Student: The target is a DUF6477 family protein from Planktomarina: MRHIELRLNTLKRPKLMLEAARNGLASYDPSRHLPGLLGGSLHRSKTGQLDCLLDIEETYNRLRKEKRAEYSPARHIRYLIAILAEYSSLKKT

The starting nanobody, numbered sequentially along its chain, is: EVQLVESGGGLVQTGDSLRLSCAASGSDSLILLMAWFRQAPGKQRELVARVTLPGRTAYADFAKVRFTISRDTAKQTVYLQMSSLRPEDTAVYYCAVLDEDGHYWGQGTQVTVSS

Folding the sequences together gives this model.
Amino acid sequence: MRHIELRLNTLKRPKLMLEAARNGLASYDPSRHLPGLLGGSLHRSKTGQLDCLLDIEETYNRLRKEKRAEYSPARHIRYLIAILAEYSSLKKT
Amino acid sequence: EVQLVESGGGLVQTGDSLRLSCAASGSDSLILLMAWFRQAPGKQRELVARVTLPGRTAYADFAKVRFTISRDTAKQTVYLQMSSLRPEDTAVYYCAVLDEDGHYWGQGTQVTVSS
């Protein structure tokens, strides 16, 4: 938990991108969406899953900052939605 | 479709080292993550290690000290360097890839560690 909180507290992203991610929370369903985001890399623990989401999200943020042609804002926002939702769920349990 | 070609498995003695490799081809989208899983007889398939495109790694607890995952992005190849092998490492080792369209598995390579 402390490790995940530190990573999230140092997460700096454009304000509009974070707003788009927050707006997507209502439609997010982990049983439907998480397998497509993590694939065969699933950890047994929720913290391991969240670390993996953060590592993949970092890839998209790097692509965005470098203005790479393969960057997909839609996919980037999907990872941000999952990160916000899974962290909120972990705190409430 | 993504094609995965694994190599490097075999029969070795306790304390030995092995290097597994897996080359991916046929992906039309960004490869986000490459990983190694293993499945011992009678057990569920479990993550050994994974690495993301910029090189961030994670390991299962049993692998943190003895195994190293690495990736050659230009060749789309992932490696698992296994050191100080023990009989409990005996398993089929599977390469896995996640791209933007799905996730894919290799056929697996057997690693057997004798006493």

Tutor: All structures and binding changes here are computed, and none is confirmed by measurement.

Student: What does p.Leu98Pro do in the binder's CDR3?

Tutor: It is predicted to weaken binding greatly. Leu98 rests against the target's Leu38, while the mutant has no reliable placement. Proline may both remove that hydrophobic contact and distort the loop.

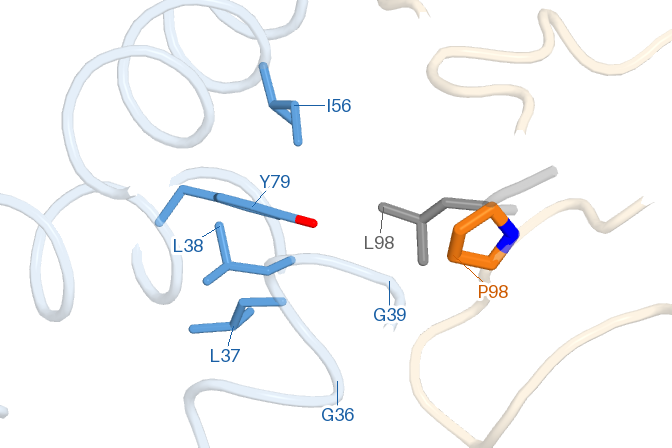
The site of p.Leu98Pro with target Leu38, Gly39 and Ile56, showing the old side chain in gray, the new in orange and target residues in blue. Throughout, dashed lines are the polar contacts of just the one model drawn; the text goes by what most predictions agree on, which may be fewer bonds.

Student: And p.Leu30Tyr, in CDR1?

Tutor: Computed binding goes down sharply. Leu30 only grazes the target's Leu63 and Glu70; tyrosine contacts both and hydrogen-bonds to Arg68. The binder's Trp105 loses target Gly40, but with other contacts gained, the drop has no clear explanation.

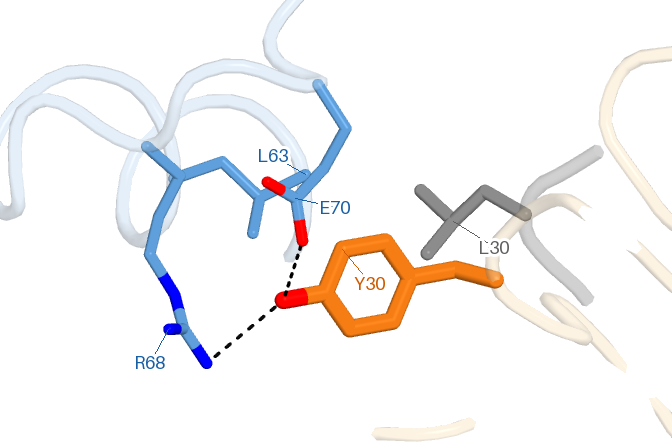
The change p.Leu30Tyr with target Leu63, Arg68 and Glu70.

Student: What about p.Leu32Arg in the same loop?

Tutor: It comes out far behind in the prediction. Leu32 lies against the target's Ile56 and Tyr60, and with arginine the complex cannot be modelled reliably. A long, charged side chain probably suits that hydrophobic patch poorly.

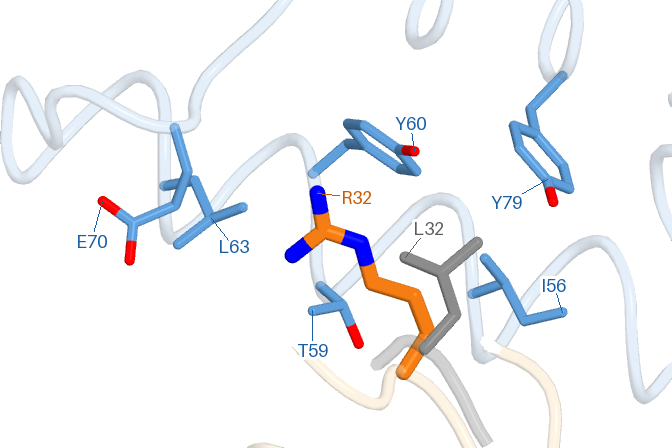
The change p.Leu32Arg with target Ile56, Thr59 and Tyr60.

Student: How does p.Thr52Ser fare in CDR2?

Tutor: It is expected to enhance affinity, making this the best design so far. Threonine sits against the target's Asp55, whereas serine just brushes Asp55 and Thr59. Meanwhile, binder Leu33 reaches target Ile56, and binder Arg50 hydrogen-bonds to target His43. Losing a methyl group may let these neighbours settle closer.

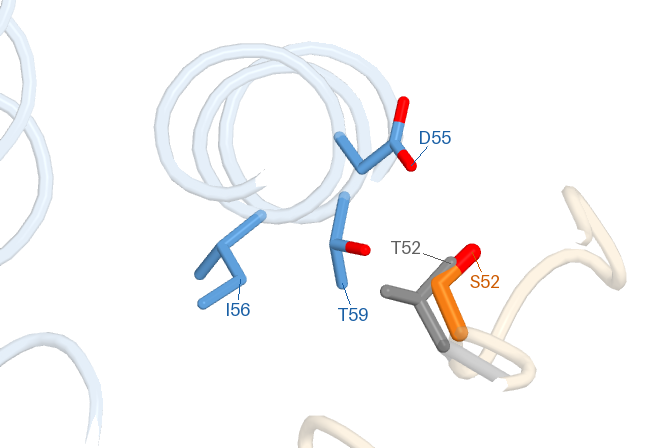
The change p.Thr52Ser with target Asp55, Ile56 and Thr59.

Student: With Ser52 in place, what does p.Leu32Ile do?

Tutor: It is predicted to be very harmful. Isoleucine keeps the target's Tyr60 but trades Ile56 for Thr59. Binder Leu98 shifts from target Leu38 to Ile56, and binder Glu100 loses its hydrogen bond to Tyr60. Branching next to the backbone seems to disturb the fit, so hydrophobicity alone is not enough.

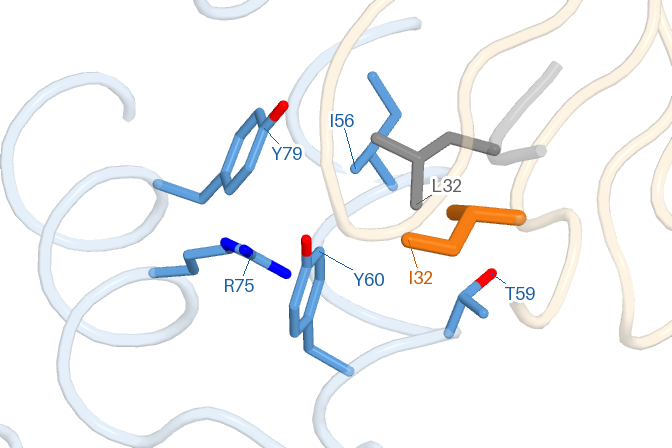
The change p.Leu32Ile with target Ile56, Thr59 and Tyr60.

Student: And p.Leu32Trp together with p.Glu100Gln in CDR3?

Tutor: The pair is expected to reduce affinity greatly, and the mutant's placement is uncertain. Tryptophan may crowd leucine's spot beside the target's Ile56 and Tyr60, while neutral glutamine cannot reproduce Glu100's salt bridge to target Arg75. Their effects cannot be separated.

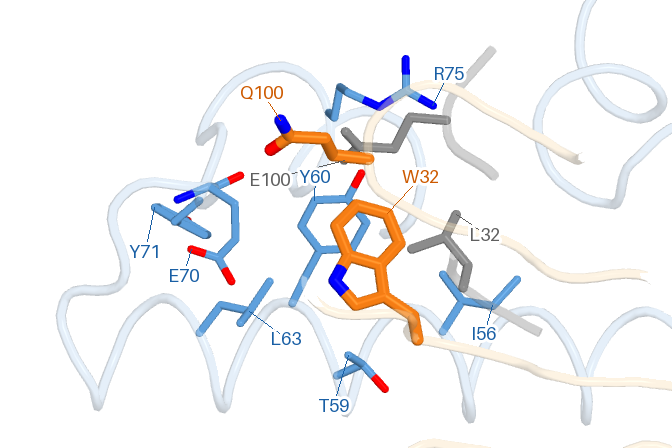
The changes p.Leu32Trp and p.Glu100Gln with target Ile56, Tyr60 and Arg75.

Student: What happens with p.Leu33Ile in CDR1?

Tutor: This mutant comes out ahead in the prediction and becomes the best design so far. Leucine touches the target's Ile56; isoleucine keeps that and adds Cys52. Binder Arg45 also gains a backbone hydrogen bond with target Arg44. Here the branched shape appears to fit the hydrophobic surface better.

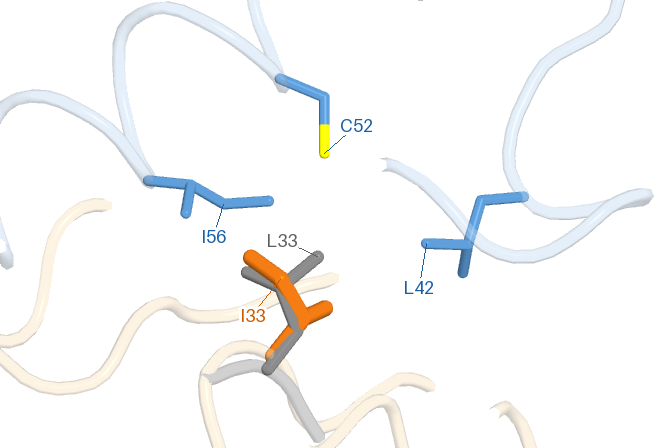
The change p.Leu33Ile with target Leu42, Cys52 and Ile56.

Student: Building on Ser52 and Ile33, what about p.Glu100Asp?

Tutor: Computed binding falls steeply. Glutamate hydrogen-bonds to the target's Tyr60 and forms a salt bridge with Arg75, whereas aspartate keeps only a backbone hydrogen bond with Arg75. The charge is the same, but the shorter side chain apparently cannot deliver it.

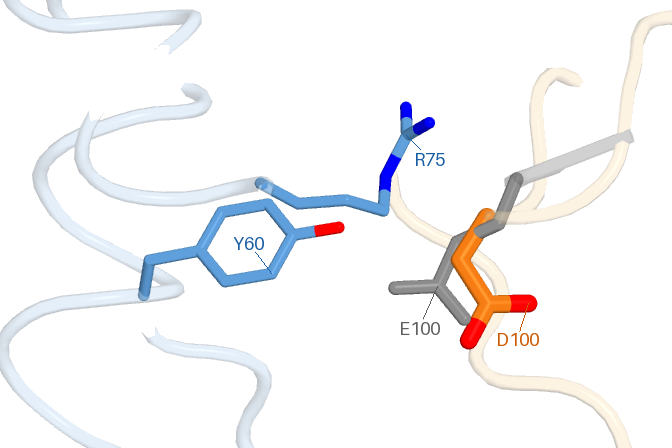
The change p.Glu100Asp with target Tyr60 and Arg75.

Student: How do p.Pro54Leu and p.Arg56Lys fare together in CDR2?

Tutor: They are predicted to strengthen binding, and both carry forward in the best design so far. Leu54 keeps proline's contacts with the target's Thr59 and Arg62 and adds Glu58. Lys56 retains the salt bridge to target Glu58 but loses the one to Asp55; it no longer presses against target Arg7, though the like charges remain close. Binder Ile33 also reaches target Leu42. Better packing or less crowding could be responsible, but neither change is isolated.

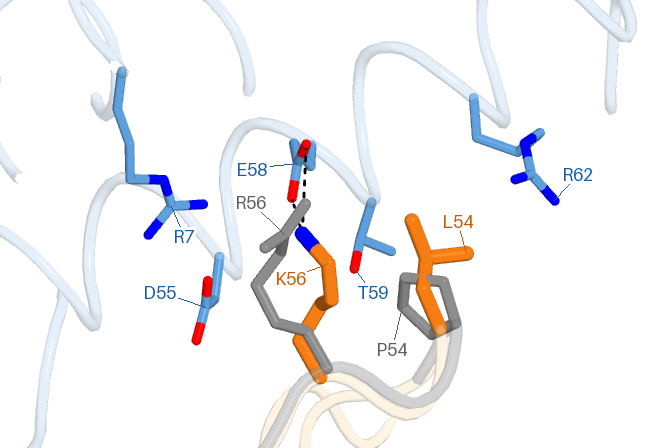
The changes p.Pro54Leu and p.Arg56Lys with target Arg7, Asp55, Glu58, Thr59 and Arg62.

Student: What does p.Ile33Lys do?

Tutor: A large loss of affinity is expected. Ile33 nestles among the target's Leu42, Cys52 and Ile56, and the mutant yields no dependable arrangement. Burying a charge among those side chains is likely costly.

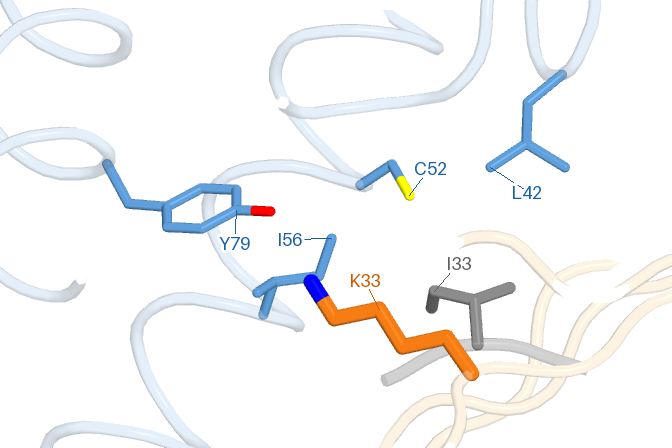
The change p.Ile33Lys, laid onto the earlier design's pose, with target Leu42, Cys52 and Ile56.

Student: And p.Leu30Tyr on the present background?

Tutor: It is predicted to be harmless but no improvement, so Leu30 stays. Leucine now touches the target's Glu70, and tyrosine adds Leu63, without the earlier bond to Arg68. The same change evidently depends on its surroundings, and extra contact helps in neither case.

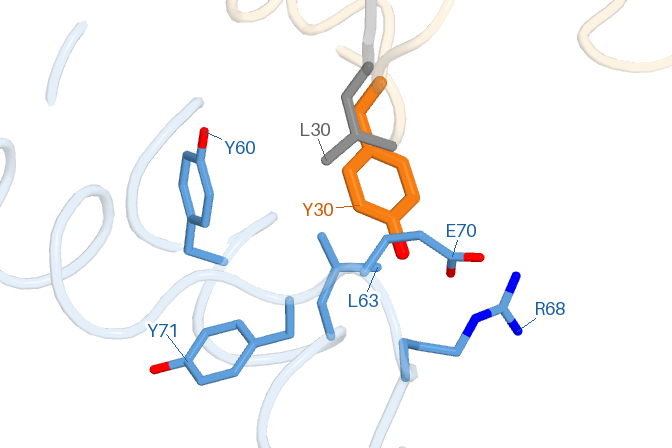
The change p.Leu30Tyr with target Leu63, Arg68 and Glu70.

Student: What about p.Leu32Val with p.Arg50Lys in CDR2?

Tutor: They come out far behind in the prediction, with no trustworthy model of the complex. Arg50 forms salt bridges with the target's Asp51 and Asp55 and hydrogen-bonds to His43, a network that lysine's single amino group may not sustain. Valine is shorter than Leu32 and branches like the isoleucine tried there. Either change could be responsible.

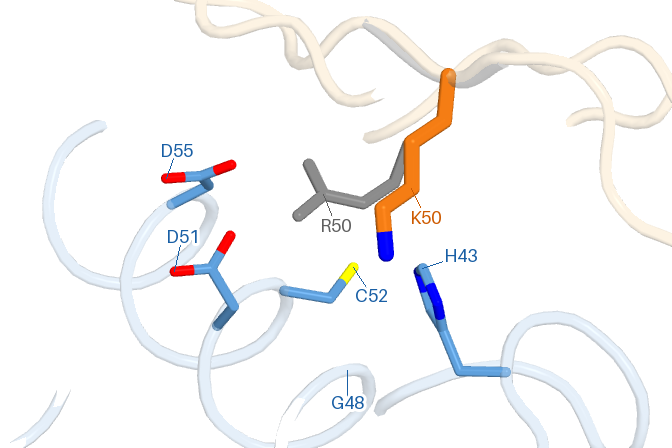
The change p.Arg50Lys, laid onto the earlier design's pose, with target His43, Asp51 and Asp55.

Student: How does p.Leu54Ile compare?

Tutor: Computed binding stays about level, and Leu54 is kept. Both side chains touch the target's Glu58, Thr59 and Arg62, which suggests this site is less particular about shape than binder position 32.

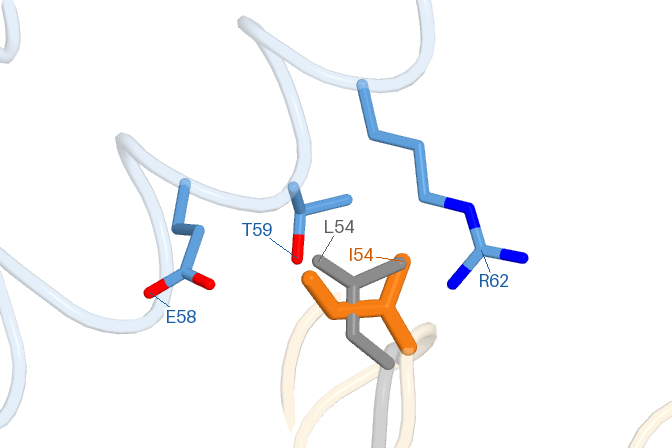
The change p.Leu54Ile with target Glu58, Thr59 and Arg62.

Student: And p.Leu53Met with p.Leu54Phe?

Tutor: The pair is expected to leave affinity much the same, so neither is adopted. Methionine meets the target's Thr59 just as leucine does. Phenylalanine keeps Thr59 and Arg62 and exchanges Glu58 for Leu63, while binder Lys56 gains a salt bridge to target Asp55. This stretch seems to accept several hydrophobic shapes.

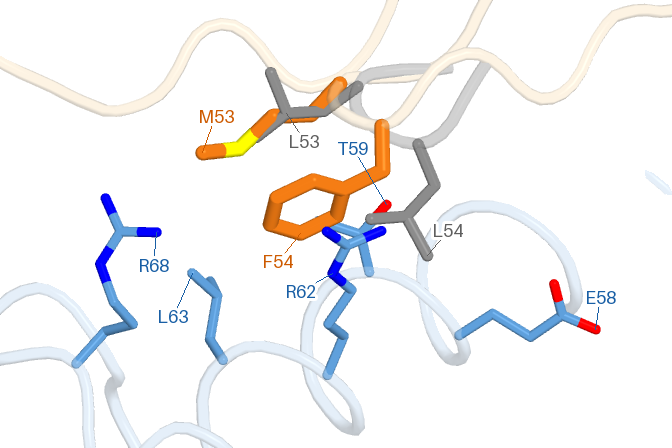
The changes p.Leu53Met and p.Leu54Phe with target Glu58, Thr59, Arg62 and Leu63.

Student: What happens with p.Lys56Pro?

Tutor: It is predicted to weaken binding. Lysine lies against the target's Asp55 and pairs with Glu58, whereas proline merely skims Asp55. Removing the like charge near target Arg7 apparently does not repay the lost salt bridge, and proline may also strain the backbone.

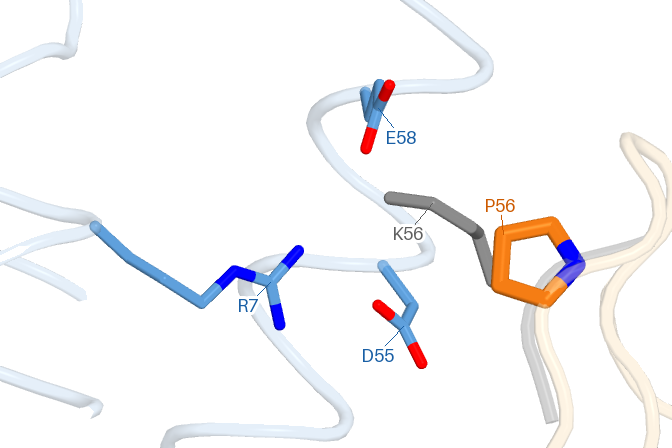
The change p.Lys56Pro with target Arg7, Asp55 and Glu58.

Student: What does p.Glu100Asn do?

Tutor: Computed binding goes down. Asparagine still hydrogen-bonds to the target's Tyr60 and touches Arg75, even adding a backbone hydrogen bond there, but the salt bridge is gone. Binder Ile33 also loses target Leu42. Together with the aspartate mutant, this suggests that both charge and reach matter.

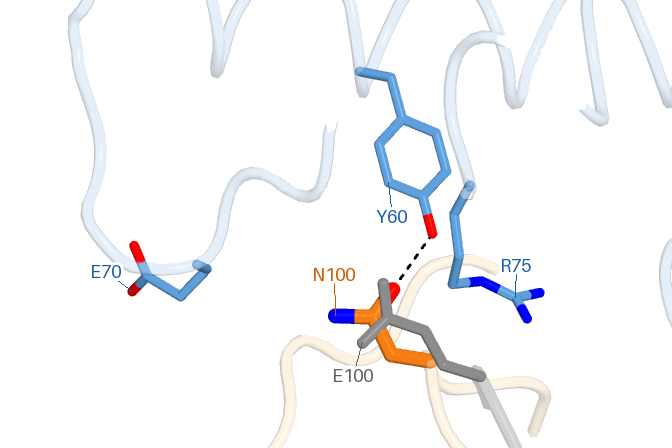
The change p.Glu100Asn with target Tyr60, Glu70 and Arg75.

Student: Which design is best overall?

Tutor: The one carrying p.Leu33Ile, p.Thr52Ser, p.Pro54Leu and p.Arg56Lys. It comes out far ahead of the start in the prediction, with a confidently modelled interface.

Its sequence is: EVQLVESGGGLVQTGDSLRLSCAASGSDSLILIMAWFRQAPGKQRELVARVSLLGKTAYADFAKVRFTISRDTAKQTVYLQMSSLRPEDTAVYYCAVLDEDGHYWGQGTQVTVSS

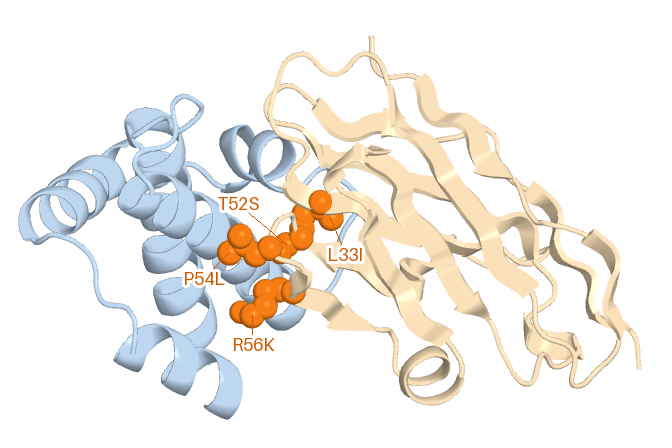
The whole final complex, with the target pale blue, the binder pale orange and side chains that differ from the start as orange spheres.

Student: What does this target want from a binder?

Tutor: The predictions favor closely fitted hydrophobic side chains: binder Leu32 against target Ile56 and Tyr60, binder Ile33 among target Leu42, Cys52 and Ile56, and binder Leu98 against target Leu38.

They also favor complementary charges with enough reach. Binder Glu100 meets target Arg75 and Tyr60, and binder Lys56 pairs with target Glu58. Binder Arg50 links target Asp51, Asp55 and His43, although it is never changed alone. A small serine suits binder position 52, while 53 and 54 tolerate varied hydrophobic residues along the helix around target Thr59.

In the binder, the predictions argue against positive charge at 32 or 33, branching next to the backbone at 32, proline at 56 or 98, and a shorter or neutral residue at 100. Tyrosine at 30 adds contacts without any predicted benefit.